# Reading a minibinder's interface, mutation by mutation

The surface this binder covers is mostly loops around a short helix, with exposed prolines and valines lying among charged side chains. It belongs to our target, a NADase-type glycan-binding domain-containing protein from Kribbella, possibly a single domain of it.

Target sequence: MDGVHKVQDQFAEPLQVRPTASKASGVAGKQEAQLAFDGARNTYWGAPRTGKTAKPVPWVTAGFRSPINLTAFTIYAGVAPETPKYVAGPRPAEIELTVITGGEPVIQRFTLKDVPAKQEFKLKVDDARAVQVAVVRTIAPTRSTLTAIAELEFFARR

Starting minibinder, with 72 residues in three helices: MYEEIYEYYAQYDLEDLQGLFKSIKRLIKNWKEFMKEQGIEEDEEAKYTLFVLQVMKSVLKELVEEREREAQ

Modelled complex:
Amino acid sequence: MDGVHKVQDQFAEPLQVRPTASKASGVAGKQEAQLAFDGARNTYWGAPRTGKTAKPVPWVTAGFRSPINLTAFTIYAGVAPETPKYVAGPRPAEIELTVITGGEPVIQRFTLKDVPAKQEFKLKVDDARAVQVAVVRTIAPTRSTLTAIAELEFFARR
Amino acid sequence: MYEEIYEYYAQYDLEDLQGLFKSIKRLIKNWKEFMKEQGIEEDEEAKYTLFVLQVMKSVLKELVEEREREAQ
């Protein structure tokens, strides 16, 4: 029983893989790209919103030391939910992932629920070497603020 | 908690406060739906999050009403 249960859990459970490199389209203050990947919800990557006409869209990229067989990611959009800043801040409503592989890149869009919680999205991209996350649409309740992602986590098949 | 949230939101003008009030109502609705979907309606952390959102809503309502009276 225990041996079979452990083997099934190992094969069924995705492995979290932390990026070894990161880059962003922009940084607001000290809200660096790596803060989205540090595993702490009370820190965040932030890029200043430059208005309705700003181009290109904000993005953050994670690089992996070795290729991974990507099976899922999670995102916590915005800043921590226990502050008034979460309610006031622009936050992602829709993101576009561009997964860099040894072959053709894989591009996929995801629509986020507007909730102060971590959300999981499934995908399957083998030989993933880097992931760019672009914020293609935001929820912006006020005329000013920055776009924030508090947490991005990546999961792979063993 | 109420006073700290009030002080933070008091920095916004009426137009932004109206946008925030509309946004918080939608967020509370979304959170309730999420709690139901995830089966966490009785989870203490989820209930506390709902409580905090409701306090923020009350603060925003008070600020909007004050600013609307001042604008008359």
């Amino acid at each position: 029983m225990d041996g079979v249960h452990k083997v099934q859990d190992q094969f069924a459970e995705p492995l979290q893989v932390r990026p070894t490199a990161s880059k962003a389209s922009g940084v607001a203050g000290k809200q660096e790209a790596q803060l989205a990947f540090d595993g702490a919800r009370n820190t965040y990557w932030g890029a200043p919103r430059t208005g309705k006409t700003a181009k290109p869209v904000p993005w953050v990229t994670a690089g992996f030391r070795s290729p991974i067989n990507l099976t899922a990611f999670t995102i916590y959009a915005g800043v921590a939910p226990e502050t008034p800043k979460y309610v006031a801040g622009p936050r992602p409503a829709e993101i576009e992932l561009t997964v860099i592989t040894g072959g053709e890149p894989v591009i996929q869009r995801f629509t986020l629920k507007d909730v102060p919680a971590k959300q999981e999205f499934k995908l399957k991209v083998d030989d993933a070497r880097a992931v760019q996350v672009a914020v293609v649409r935001t929820i912006a309740p006020t005329r000013s603020t920055l776009t924030a992602i508090a947490e991005l986590e990546f999961f792979a098949r063993r | 908690m109420y006073e700290e949230i009030y002080e933070y939101y008091a920095q916004y003008d009426l137009e932004d406060l109206q946008g925030l009030f509309k946004s918080i109502k939608r967020l509370i609705k979304n959170w309730k739906e999420f709690m139901k979907e995830q089966g966490i309606e009785e989870d203490e952390e989820a209930k506390y999050t709902l409580f905090v959102l409701q306090v923020m809503k009350s603060v925003l309502k008070e600020l909007v009403e004050e600013r609307e009276r001042e604008a008359q």

All structures and outcomes here are computed rather than measured, so real binding may differ.

At the start, binder helix 1 rests against target P84 and K85. Helix 2 runs from the target's P141–R143 stretch, past target V87, to the target's K113–A117 loop. Each mutant is made from the best design so far, called the baseline, and compared with it.

## D16I + G19M

Would you expect D16I + G19M to loosen the binder's hold? Yes, the predicted hold loosens, and we keep the starting design. In helix 2, isoleucine still touches target T142 but cannot make aspartate's salt bridge and hydrogen bond to target R143. Binder D13 loses its bridge there too. Apparently M19's new packing on target P141 and R143 does not compensate.

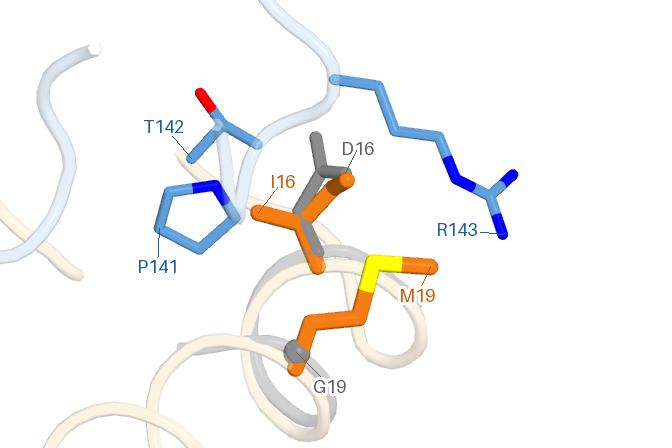
D16I + G19M beside target P141, T142 and R143, with old side chains gray, new ones orange and target residues blue. Each close-up shows one of several predicted models, with close polar atoms joined by dashes; a bond that most other predictions lack is treated as absent in the text.

## W31F + L53M

Does W31F + L53M help or harm binding? Neither, really, in the prediction, so the baseline stays. Binder W31 spans target V115, P116 and A117, whereas the smaller phenylalanine reaches only the proline. M53 joins it there from helix 3, perhaps offsetting the loss.

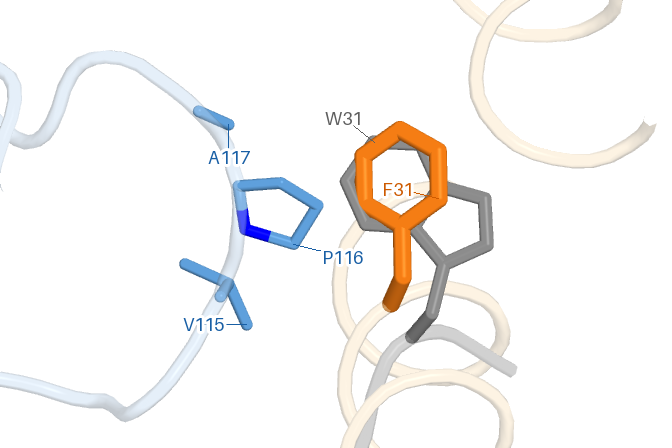
W31F beside target V115, P116 and A117.

## E15R + F34Y

Would E15R + F34Y outcompete the baseline for the target? Plausibly not; they are modelled as evenly matched, and neither mutation is kept. Tyrosine preserves the aromatic packing on target V115 and A117. R15 replaces a salt bridge to target R143 with a like charge, suggesting that this bridge matters little.

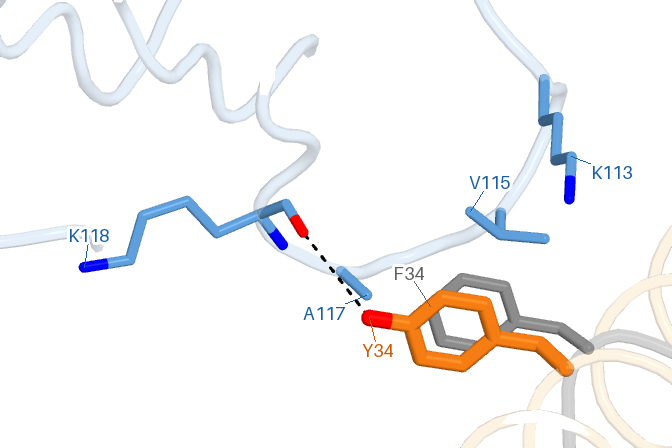
F34Y beside target K113, V115, A117 and K118.

## I5V + L27T

Should we worry that I5V + L27T might wreck binding? Yes, predicted binding is far worse, and the binder cannot be placed reliably. In the baseline, I5 sits on target P84, and L27 on target Y86 and D114. Shortening both side chains may strip away nonpolar packing, though we cannot separate their effects.

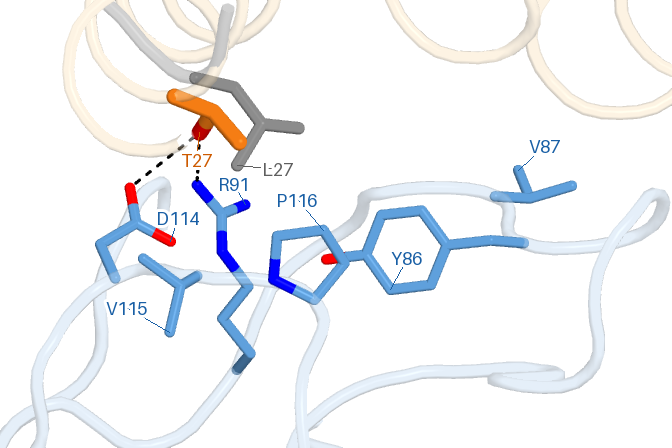
L27T with target Y86, V87, R91 and D114.

## L20I + W31Q

Is L20I + W31Q a better binder, a worse one or equivalent? Better, by prediction, and it becomes the baseline. Both side chains actually touch less: I20 retains target A88 and T142, and Q31 retains target P116. Between them, however, binder S23 gains a hydrogen bond to target V87's backbone, L27 packs against that valine, and R26 pairs with target D114. Helix 2 may be settling into a closer fit.

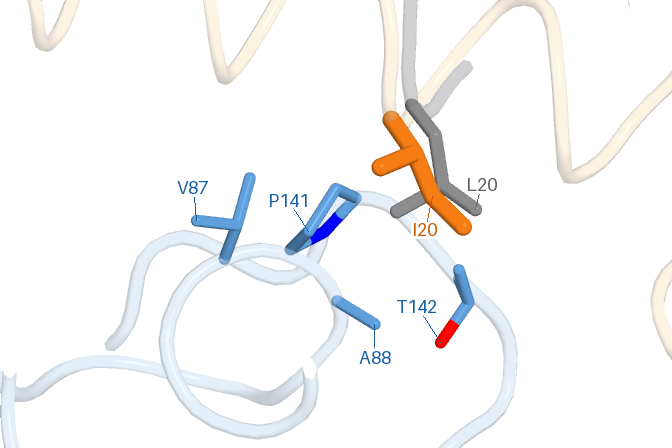
L20I beside target V87, A88, P141 and T142.

## Q31L + M56S

Would you expect Q31L + M56S to weaken the grip? No, the computed grip is about the same, and the baseline stands. Leucine meets target P116 as glutamine does. In helix 3, serine gives up methionine's contacts with target T83 and P84, which seem dispensable in this pairing.

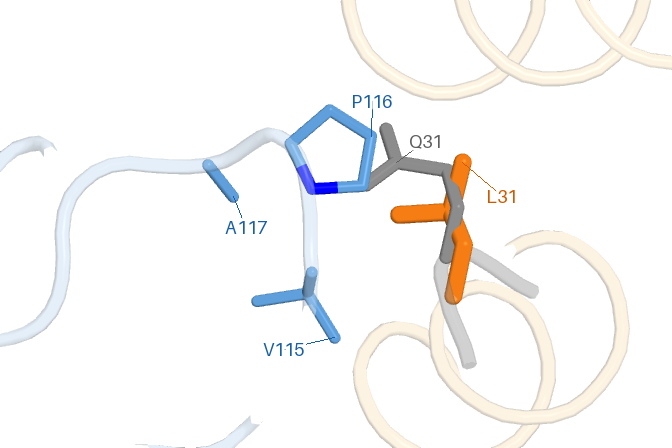
Q31L beside target V115, P116 and A117.

## Y9E + L53M

Plainly, does Y9E + L53M help or harm? It harms predicted binding. Binder Y9 covers target P84 and hydrogen bonds to its backbone; glutamate does neither. M53 reaches target T83 and P116. Since L53M is tolerated in its earlier pairing, losing the tyrosine is the likelier cause.

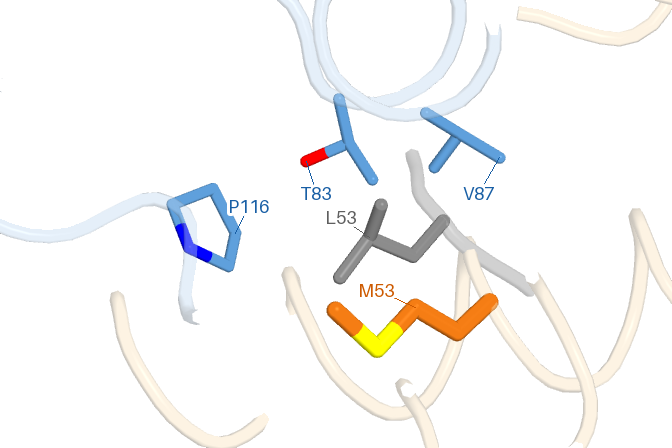
L53M beside target T83, V87 and P116.

## Y12V + D16L

Would Y12V + D16L beat the baseline to the target? Probably not; the prediction is about level, so we keep the baseline. Loop residue 12 lets go of target A88 and T142, while binder positions 13, 15 and 16 all lose salt bridges to target R143. That edge appears to contribute little here, perhaps because water competes well for exposed charges. It also cautions us against blaming D16I alone for the first result.

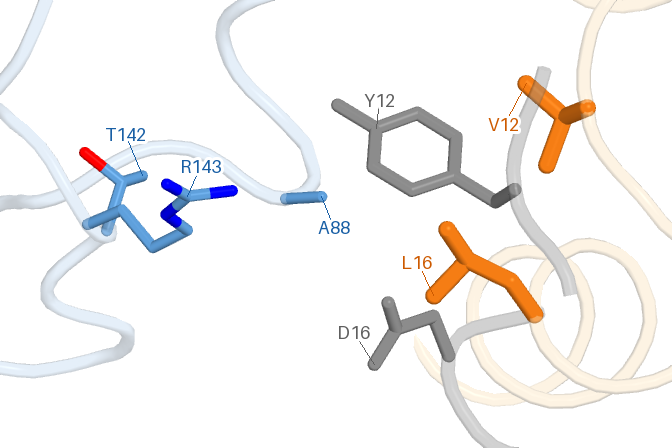
Y12V + D16L beside target A88, T142 and R143.

## L27K + F34I

Is there reason to fear L27K + F34I? Yes, binding is predicted to worsen greatly, with no dependable bound arrangement. Lysine brings a positive charge to where leucine lies against target Y86, V87, D114 and the positive R91. Isoleucine removes the ring covering target V115 and A117. Either change could be responsible.

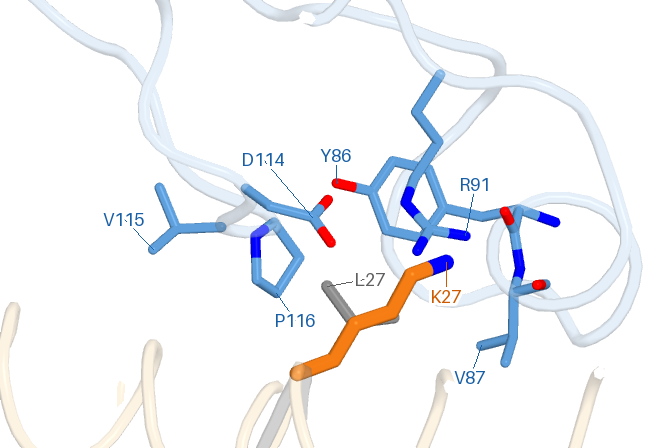
L27K laid onto the baseline's pose, near target Y86, V87, R91 and D114.

## D13S + S23Q

How would you rate D13S + S23Q: better, worse or equivalent? It is a better binder in the model, and both mutations carry forward. S13 drops the salt bridge to target R143, and Q23 only grazes target V87, losing serine's hydrogen bonds to it and to target R91. The gains lie elsewhere: binder I5 meets target P84, F34 reaches target Q119, and E45 hydrogen bonds to target Y76. Releasing one edge may let the rest seat better.

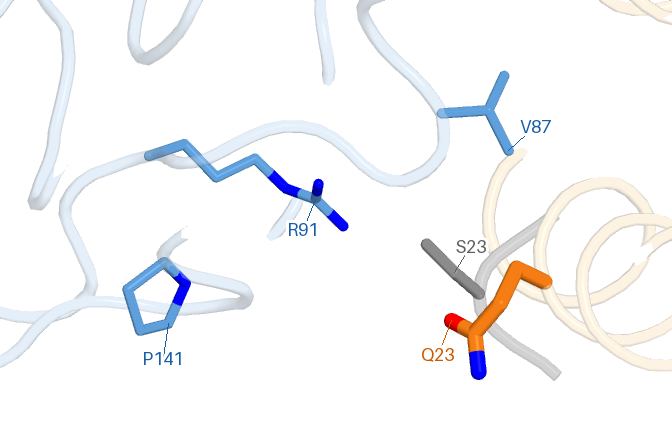
S23Q beside target V87, R91 and P141.

## F34V + E45Q

Do you expect F34V + E45Q to loosen the hold? Yes, the modelled hold is looser. Binder F34 now lies across target K113, V115 and A117–Q119, of which valine reaches only V115. Neutral Q45 gains a hydrogen bond to target E82 but loses the one to target Y76 and the salt bridge to target R41. Both mutations plausibly cost something.

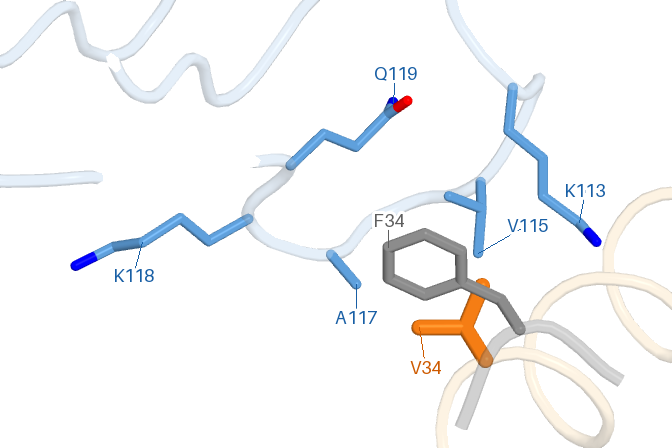
F34V beside target K113, V115, A117 and Q119.

## Y8R + R26I

Is Y8R + R26I a help or a harm? A large predicted harm, leaving the binder's position uncertain. Binder Y8 rests against target P84 and K85, where arginine would face another positive charge. Isoleucine, meanwhile, cannot replace R26's salt bridge to target D114. Either could unseat the binder.

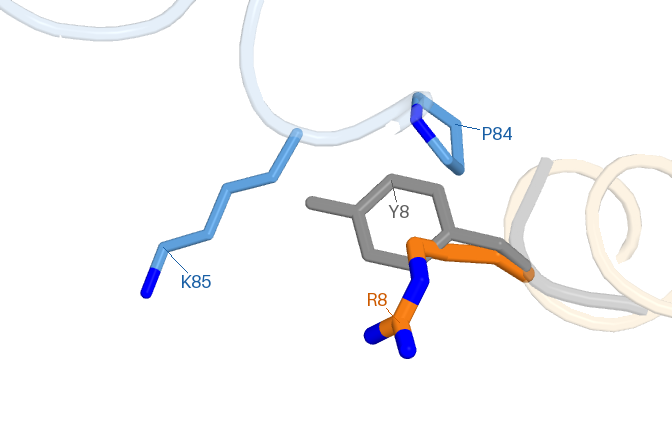
Y8R laid onto the baseline's pose, near target P84 and K85.

## Y9W + F34L

Would Y9W + F34L outcompete the baseline? No, it is predicted to lose by a wide margin. Tryptophan touches target P84 and V87 but loses tyrosine's backbone hydrogen bond, and L34 keeps only target K113 and Q119. Binder I20, I24 and L27 all leave target V87, possibly displaced by the larger ring. New polar contacts elsewhere do not rescue the mutant.

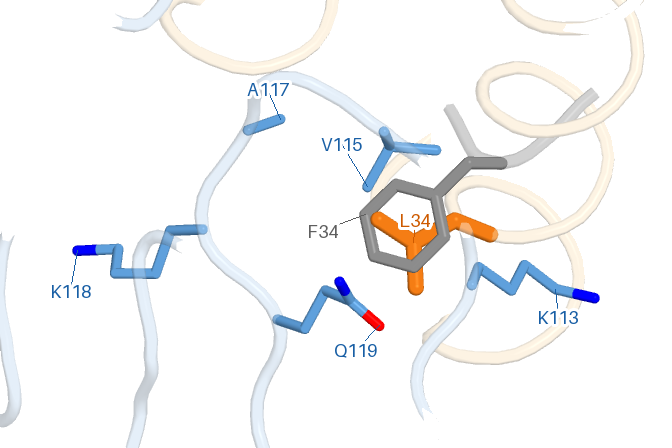
F34L beside target K113, V115, A117 and Q119.

## L27Y + F34Y

Should L27Y + F34Y worry us? Yes, expected binding falls sharply, and no trustworthy placement emerges. F34Y is tolerated alongside E15R in the starting design, so suspicion falls on L27Y. Tyrosine may be too bulky for leucine's place against target Y86, V87 and D114.

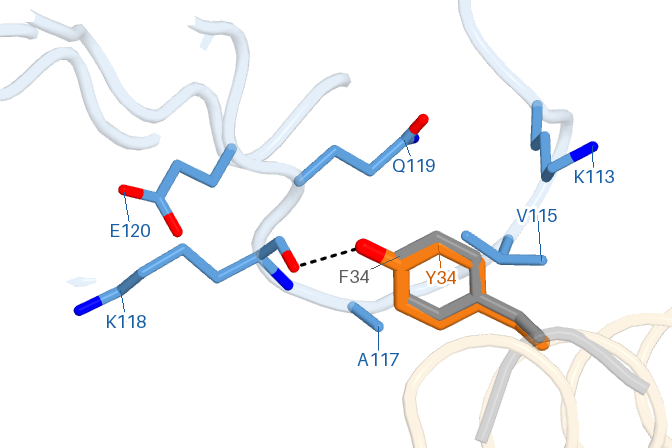
F34Y with target K113, V115, A117 and Q119.

## I20N + E37K

Better, worse or equivalent: where does I20N + E37K fall? Equivalent, as computed, and it is not kept. Polar N20 only brushes target V87, and K37 forfeits the salt bridge to target K113. New contacts from binder Q23 and L27 to target R91 may balance these losses.

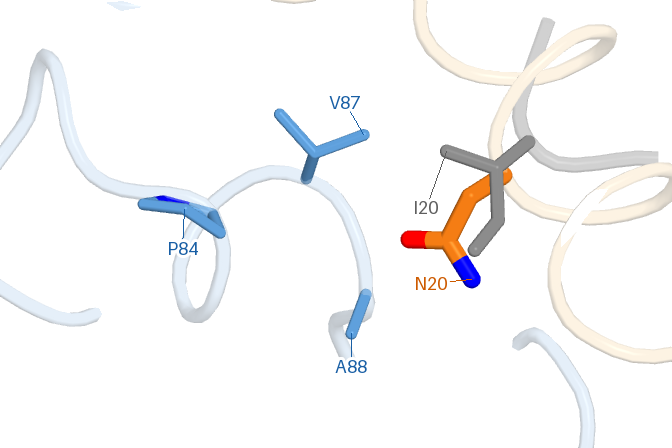
I20N beside target P84, V87 and A88.

## Y48H + V52N

Would Y48H + V52N slacken the binder's grip? Yes, the predicted grip weakens. In helix 3, Y48 and V52 both lean on target E82; histidine loses that contact and asparagine scarcely makes it. Even glutamate has carbon atoms to pack against, and these replacements may cover them poorly.

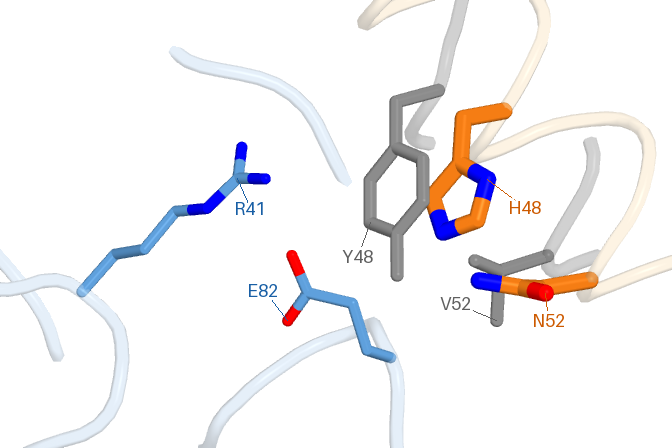
Y48H + V52N beside target R41 and E82.

## R26K + N30R

Does R26K + N30R help binding or hurt it? It hurts badly in the prediction, which finds no convincing pose. Both original residues hold target D114, R26 by its charge and N30 by its backbone. Lysine keeps the charge with less reach, and arginine may be too long to reproduce asparagine's hydrogen bond.

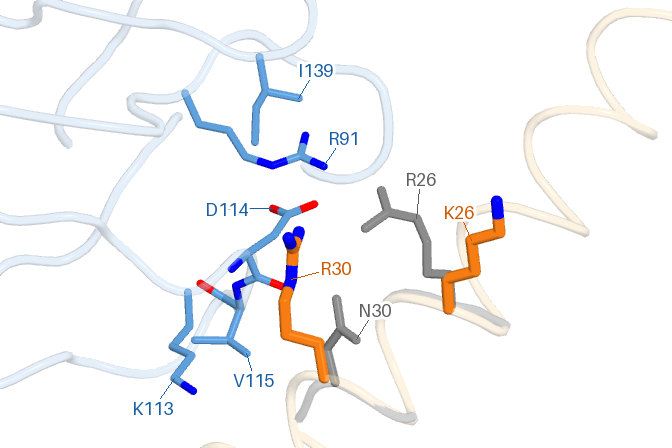
R26K + N30R laid onto the baseline's pose, near target R91, K113 and D114.

## R26Q + E45K

Could R26Q + E45K win the target from the baseline? No, it is expected to lose heavily. Q26 abandons the salt bridge to target D114, and K45 turns attraction to target R41 into likely repulsion. Binder Y48 and V52 also leave target E82, suggesting that helix 3 shifts.

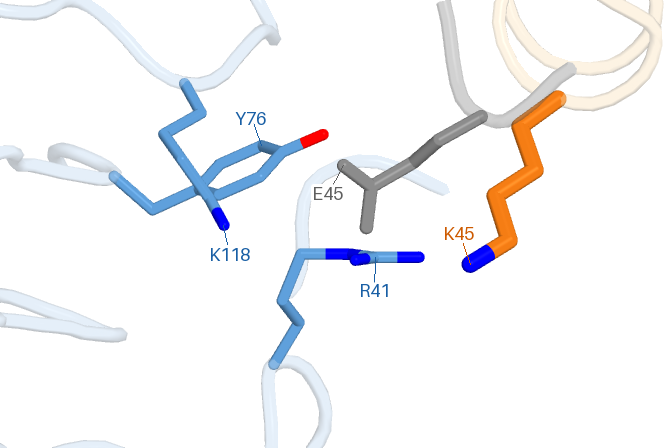
E45K beside target R41, Y76 and K118.

## Q31F + V52E

Need we worry about Q31F + V52E? No, it leaves predicted binding about where it is, and the baseline stays. Phenylalanine trades a hydrogen bond to target A117's backbone for packing on target V115 and P116. E52 hydrogen bonds to target T83 in place of valine's contact with target E82. The exchanges seem to even out.

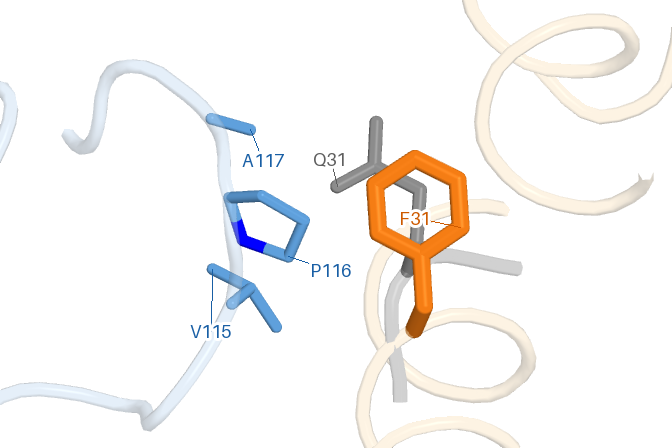
Q31F beside target V115, P116 and A117.

## What does this target want?

The best design carries D13S + L20I + S23Q + W31Q. It is predicted to bind far better than the start, with a confidently modelled interface.

Final sequence: MYEEIYEYYAQYSLEDLQGIFKQIKRLIKNQKEFMKEQGIEEDEEAKYTLFVLQVMKSVLKELVEEREREAQ

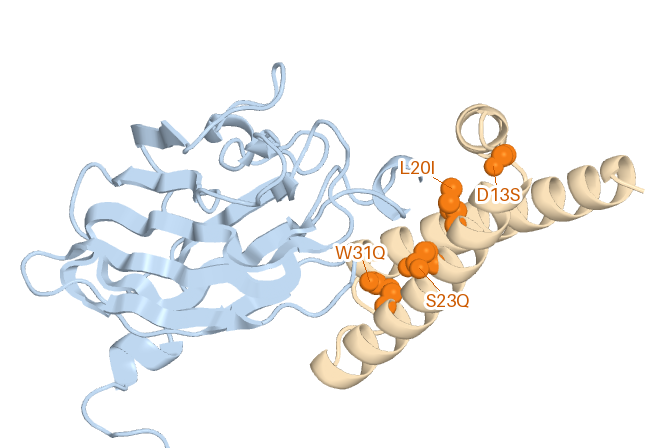
The final complex, with the target pale blue, the binder pale orange and side chains that differ from the start as orange spheres.

Because the mutations come in pairs, preferences at single positions are inferences. The predictions favor nonpolar cover for the target's short helix: tyrosines at binder positions 8 and 9 over target P84, and leucine at 27 against target Y86 and V87. They also favor an aromatic ring at 34 across target V115 and A117.

Around this core, they favor binder R26 and N30 holding target D114, E45 facing target R41 and Y76, and Y48 against target E82. Binder position 31 accepts varied side chains, and salt bridges to target R143 and K113 appear optional.

The changes they disfavor are a small polar, charged or bulky residue at binder position 27, an aliphatic one at 34, replacement of R26 or of the tyrosines at 8 and 9, and loss of the negative charge at 45.